Target, a bacterial lipoyl-binding domain-containing protein: MQEIRAELSGSVWKVLVSVGDSVERDQEIMILESMKMEIPVVAPAAGTIGSIEVAEGVAVETGDLLAKVAVP

Starting binder, a 119-residue nanobody: EVQLLESGGGLVQPGGSLRLSCAASGRTLSRASMAWFRQAPGKERELVSEIDFKGDTDYADSVKGRFTISRDNSKNTLYLQMNSLKPEDTAVYYCNAGEYVSGVEYDYWGQGTLVTVSS

Modelled complex:
């Protein structure tokens, strides 16, 4: 699976997908709140959401694992 | 290219009111942080007020209760309502926006609009 990690520190504003969902490349899967900005987290490739490692409201730091995508 | 354009500055007597506008073009800034800064002659630029993507606001102590920041994402515009103006509020007011796009932080500034509060 491909790992999706936080690019910066902040908190999880919204989680837009669930485990088992099909996603496309560049599809927004989560929204982070950082620096008073809405920062989308996108899928790096088309695939299926294999895991979601964080919940809404959780603080994250750069490098924290957010989700995994199973890529065919 | 993102551009910010301020308007609404002018000369006003103490106790008066002005409403500043900042029209953004090039991109919709609904995800951005936005703020007003001001710079008086001989002083460093200072934060006046800021508003996050959710609409939550923050104010410098010197303007609390007198100034109100707001944003209208449908018009891509930031506002500052300035009431009970004092000579100390005389400054060039700058619109500011911040974005994070594809791993890069962007910081945008307008040209400024002059507010003069004088008898």

The site comprises target Trp13, Ile31, Glu33 and Met37 to Pro40 in strands, and Glu7, Leu8, Glu28, Met35 and Lys36 in loops. All three binder loops, CDR1 to CDR3, reach it. Numbering is sequential along each chain and follows no antibody scheme.

All structures and binding effects here are computed, not measured. Each mutant is made from, and compared with, the parent, meaning the best binder so far.

## Mutant 1

Glycine 98 to leucine alters a CDR3 residue that only grazes target Met37. The mutation is predicted to be deleterious and is dropped. Leu98 packs against Met37, while binder Tyr100 shifts from target Met35 to Met37, which may offset the added packing.

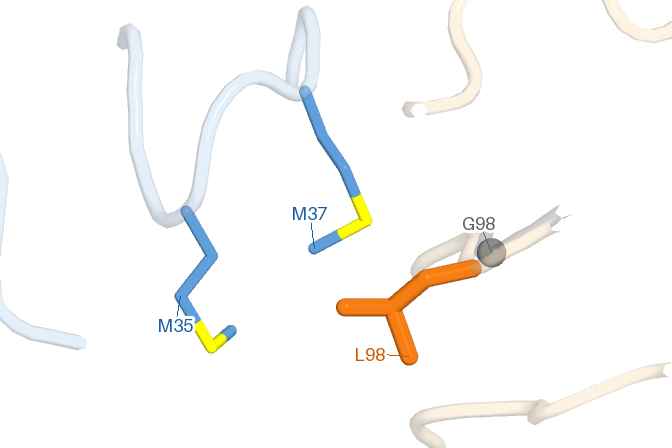
Glycine 98 to leucine near target Met35 and Met37, with the old residue gray, the new orange and the target blue. Dashes in these pictures mark polar contacts in a single prediction; the text goes by what most predictions agree on, which may be fewer bonds.

## Mutant 2

Glutamate 105 to isoleucine replaces a CDR3 side chain resting on target Met35. The mutant is superior by the score and becomes the parent. Ile105 keeps that contact, and a nonpolar group probably suits methionine better than a carboxylate does. Binder Tyr100 again moves from Met35 to Met37, so that shift alone cannot explain mutant 1.

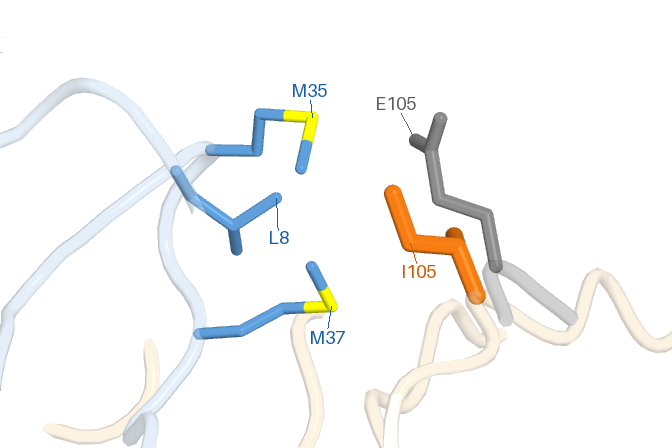
Glutamate 105 to isoleucine, with target Leu8, Met35 and Met37.

## Mutant 3

Serine 33 to alanine, in CDR1, is paired with glycine 98 to leucine. The serine lies against target Lys36, and the glycine grazes Met37. The pair is predicted to be beneficial, and both are kept. Ala33 stays on Lys36 and Leu98 covers Met37. Since the leucine was unfavorable earlier, its value may depend on binder Ala33 or Ile105, or the alanine may supply the gain.

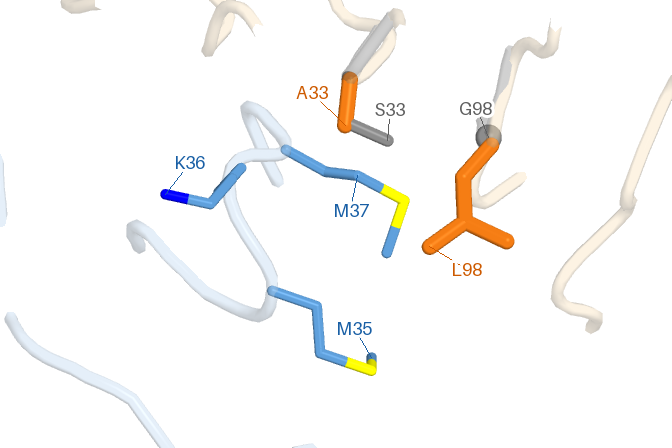
Serine 33 to alanine and glycine 98 to leucine, with target Met35, Lys36 and Met37.

## Mutant 4

Glutamate 99 to tyrosine changes a CDR3 residue in marginal contact with target Met37. It is predicted to be neutral, and the parent stays. Binder Phe53 gains packing against target Lys36, but the new ring scarcely reaches Met37, which may be why it adds nothing.

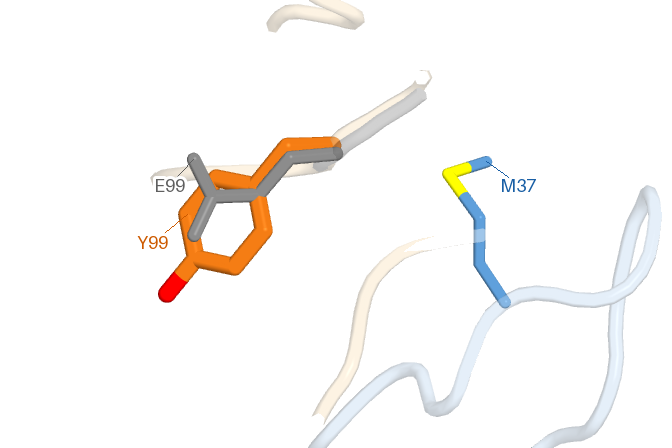
Glutamate 99 to tyrosine, with target Met37.

## Mutant 5

Alanine 32 to tyrosine accompanies phenylalanine 53 to valine. Ala32, in CDR1, brushes target Lys36. Phe53, in CDR2, packs against target Trp13, Glu33, Met37 and Glu38 and shares a backbone hydrogen bond with Lys36. The pair is expected to hurt greatly and is dropped. No reliable complex emerges. Loss of the ring or crowding at position 32 could be responsible.

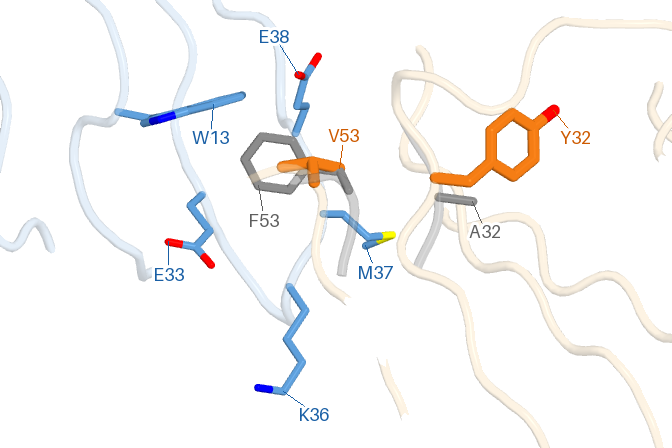
Phenylalanine 53 to valine and alanine 32 to tyrosine, with target Trp13, Glu33 and Lys36 to Glu38.

## Mutant 6

This mutant combines arginine 31 to phenylalanine, alanine 32 to valine, leucine 98 to valine and glutamate 99 to arginine. Arg31, in CDR1, forms salt bridges with target Glu28 and Glu38, bonds to the Glu38 backbone and lies against Pro40. Ala32 brushes target Lys36, while Leu98 covers target Met37 and Glu99 grazes it.

The set is predicted to be very harmful and is discarded. The binder cannot be placed with confidence. Losing the salt bridges is a plausible cause, although no mutation is isolated.

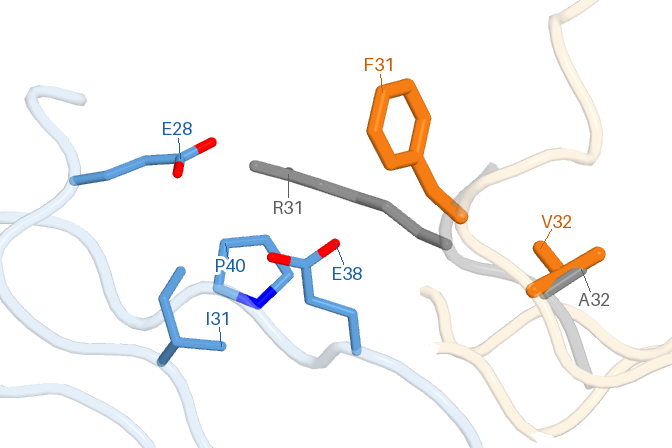
Arginine 31 to phenylalanine and alanine 32 to valine, overlaid on the parent's pose, with target Glu28, Ile31, Glu38 and Pro40.

## Mutant 7

CDR3 receives glutamate 99 to threonine, valine 101 to tyrosine, serine 102 to glycine and valine 104 to threonine. Glu99 grazes target Met37, and the others make no lasting contact. The set is expected to help and is carried forward. The new residues touch the target no more than the old, but binder Leu98 now also reaches target Met35, suggesting an indirect effect through loop shape.

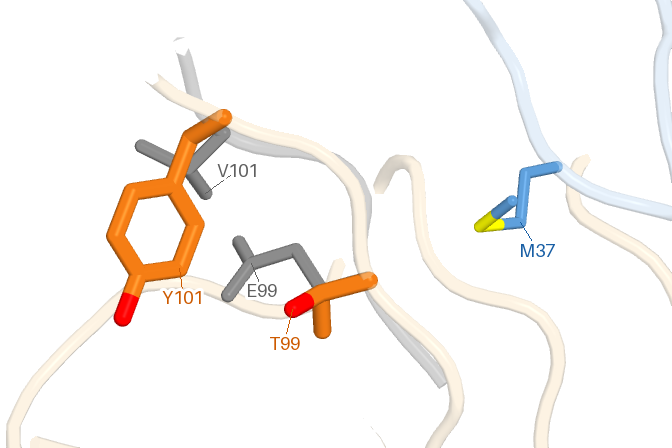
Glutamate 99 to threonine and valine 101 to tyrosine, with target Met37.

## Mutant 8

Leucine 98 to glycine comes with threonine 99 to glutamate, tyrosine 101 to glycine and glycine 102 to serine. Leu98 spans target Met35 and Met37, Thr99 grazes Met37, and the others lack stable contacts. By the score the mutant is far inferior, so the parent stands. Gly98 loses Met35 and hardly meets Met37. Uncovering the methionines probably contributes, as may altered loop flexibility.

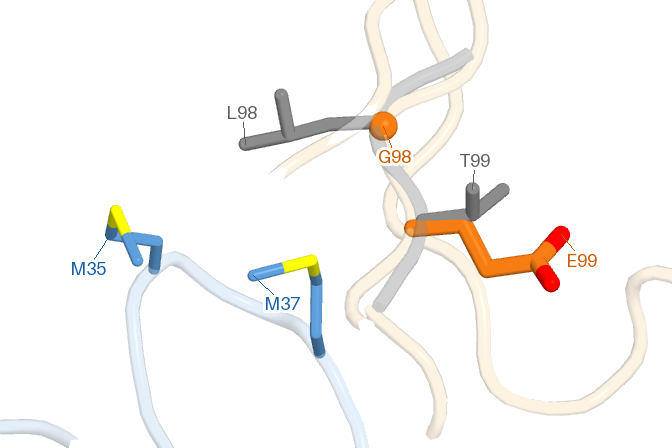
Leucine 98 to glycine and threonine 99 to glutamate, with target Met35 and Met37.

## Mutant 9

Threonine 28 to serine affects a CDR1 residue without persistent target contact. It is predicted to be harmless but is not adopted. Ser28 is equally uninvolved, so the missing methyl group probably matters little.

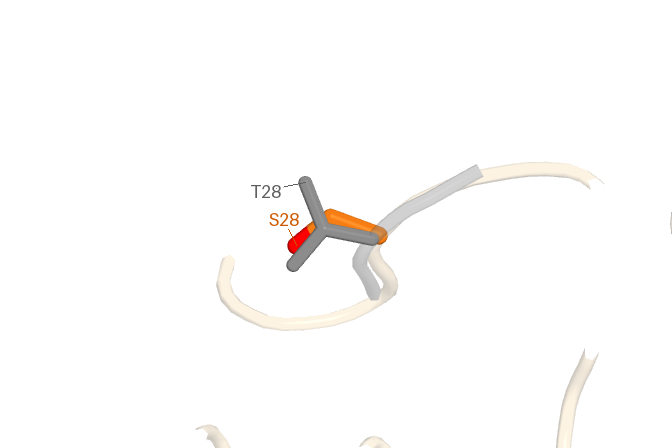
Threonine 28 to serine, with no target residue near enough to draw.

## Mutant 10

Lysine 54 to histidine is joined by tyrosine 100 to leucine. Lys54, in CDR2, lies on target Trp13 and forms a salt bridge with Glu33. Tyr100 hydrogen-bonds to target Glu7 and packs against Leu8, Met37 and Ile39. The pair is predicted to be strongly deleterious and is rejected.

His54 keeps Trp13 but trades the salt bridge for a hydrogen bond, and Leu100 retains only Ile39. Either loss could outweigh the packing that binder Phe53 gains against target Lys36.

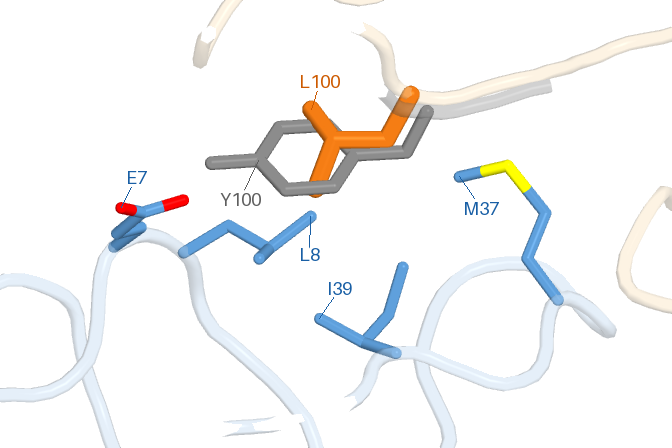
Tyrosine 100 to leucine, with target Glu7, Leu8, Met37 and Ile39.

## Mutant 11

Threonine 99 to asparagine replaces a residue that skims target Met37. The predicted effect is neutral, leaving the parent in place. Asn99 is just as peripheral, which likely explains the tolerance.

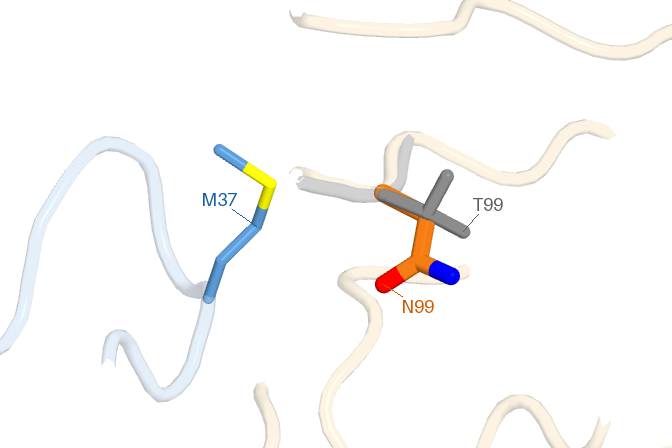
Threonine 99 to asparagine, with target Met37.

## Mutant 12

Alanine 33 to proline alters a residue packed against target Lys36. The mutation is expected to hurt severely and is dropped. The model finds no dependable pose. Proline lacks an amide hydrogen and restricts the backbone, so it may distort the end of CDR1.

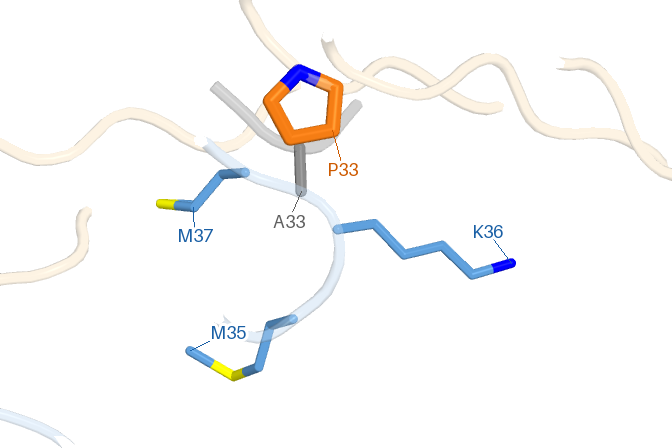
Alanine 33 to proline, with target Met35, Lys36 and Met37.

## Mutant 13

Isoleucine 105 to aspartate changes a side chain lying on target Met35. This is predicted to be harmful, and isoleucine stays. Asp105 holds no stable contact, consistent with the methionine preferring a nonpolar neighbor to an acid.

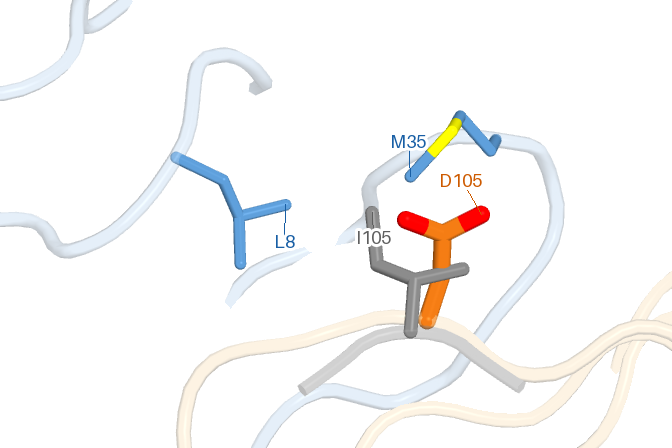
Isoleucine 105 to aspartate, with target Leu8 and Met35.

## Mutant 14

Phenylalanine 53 to valine is combined with tyrosine 100 to phenylalanine. Phe53 rests on target Trp13, Glu33, Met37 and Glu38, while Tyr100 bonds to target Glu7 beside Leu8, Met37 and Ile39. The mutant is much inferior by the score and is discarded.

Val53 loses Glu33 but keeps the other contacts and adds packing against target Lys36. Phe100 preserves the packing without the hydrogen bond. The cost may lie in the smaller side chain, the missing hydroxyl or both.

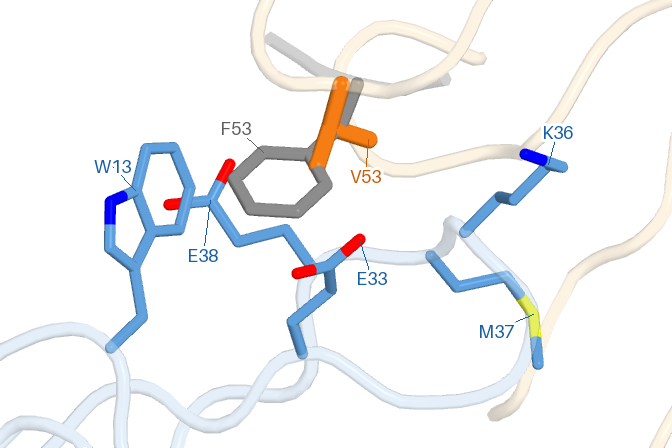
Phenylalanine 53 to valine, with target Trp13, Glu33 and Lys36 to Glu38.

## Mutant 15

Glutamate 50 to lysine changes a CDR2 residue lying against target Lys36. It is predicted to be highly deleterious and is not kept. Lys50 still touches Lys36, and binder Phe53 now packs there too, but the two positive charges sit close together and probably repel.

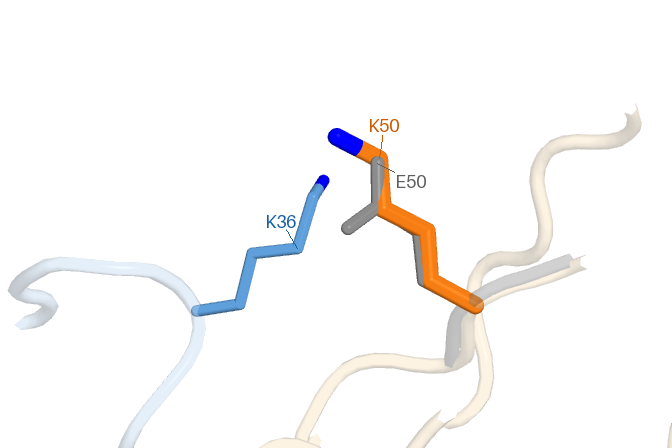
Glutamate 50 to lysine, with target Lys36.

## Mutant 16

Phenylalanine 53 to isoleucine replaces only the ring that meets target Trp13, Glu33, Met37 and Glu38. The change is expected to hurt badly, and the parent is retained. No trustworthy pose results, suggesting that a branched aliphatic group cannot stand in for the flat ring beside Trp13.

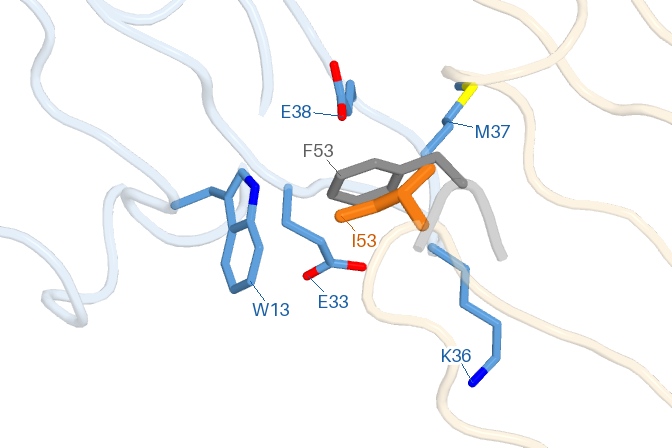
Phenylalanine 53 to isoleucine, with target Trp13, Glu33 and Lys36 to Glu38.

## Mutant 17

Phenylalanine 53 to aspartate comes with aspartate 58 to serine, also in CDR2. Phe53 occupies the patch around target Trp13, whereas Asp58 has no regular contact. The pair is predicted to be very harmful and is dropped. The pose is uncertain, but Asp53 would plausibly lose packing and bring a negative charge near target Glu33 and Glu38.

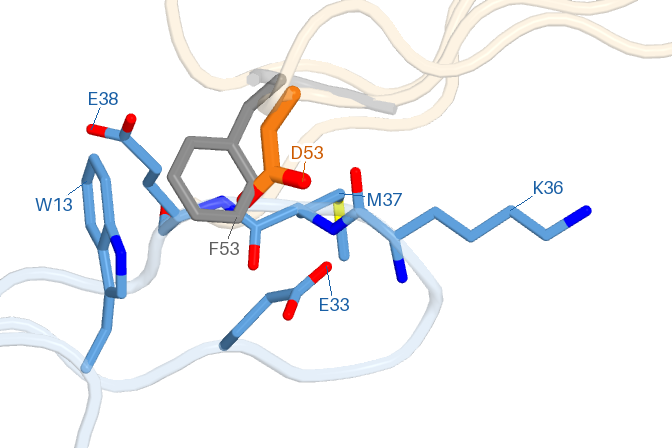
Phenylalanine 53 to aspartate, with target Trp13, Glu33 and Lys36 to Glu38.

## Mutant 18

Arginine 31 to phenylalanine accompanies phenylalanine 53 to tyrosine. Arg31 pairs with target Glu28 and Glu38, and Phe53 adjoins target Trp13. Far inferior by the score, the mutant is rejected. It yields no reliable complex. Lost salt bridges or a poorly accommodated hydroxyl could explain this, and the two are not separated.

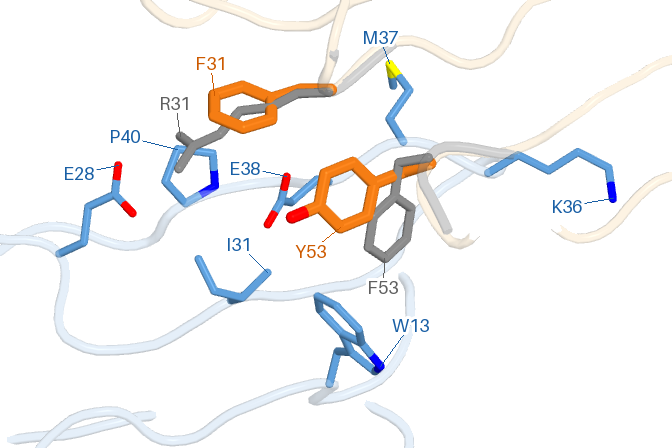
Phenylalanine 53 to tyrosine and arginine 31 to phenylalanine, overlaid on the parent's pose, with target residues including Trp13, Glu28 and Glu38.

## Final design

The best design overall is mutant 7: EVQLLESGGGLVQPGGSLRLSCAASGRTLSRAAMAWFRQAPGKERELVSEIDFKGDTDYADSVKGRFTISRDNSKNTLYLQMNSLKPEDTAVYYCNALTYYGGTIYDYWGQGTLVTVSS

It carries Ala33, Leu98, Thr99, Tyr101, Gly102, Thr104 and Ile105. It is predicted to be far superior to the starting binder, and its interface is modelled with confidence.

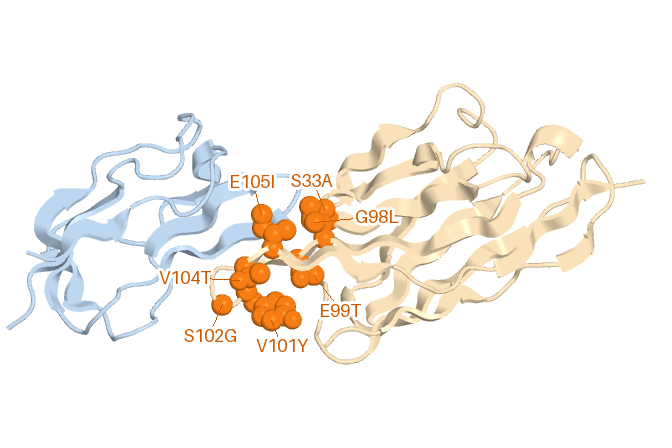
The final complex, with the target pale blue, the binder pale orange and side chains that differ from the start as orange spheres.

## What the target favors

The predictions favor phenylalanine at binder position 53, against target Trp13, and glutamate over lysine at 50, beside target Lys36. Target Met35 and Met37 appear to want nonpolar cover, from binder Ile105 and, in the final background, Leu98. Small binder Ala33 fits against Lys36.

Modelled contacts also support keeping binder Arg31 and Lys54 opposite the target's glutamates, and Tyr100 for both packing and hydrogen bonding, although these are tested only in combinations. Binder positions 28 and 99 tolerate the single changes tried. The predictions argue against aliphatic or acidic residues at binder position 53, positive charge at 50, proline at 33 and acids at 105.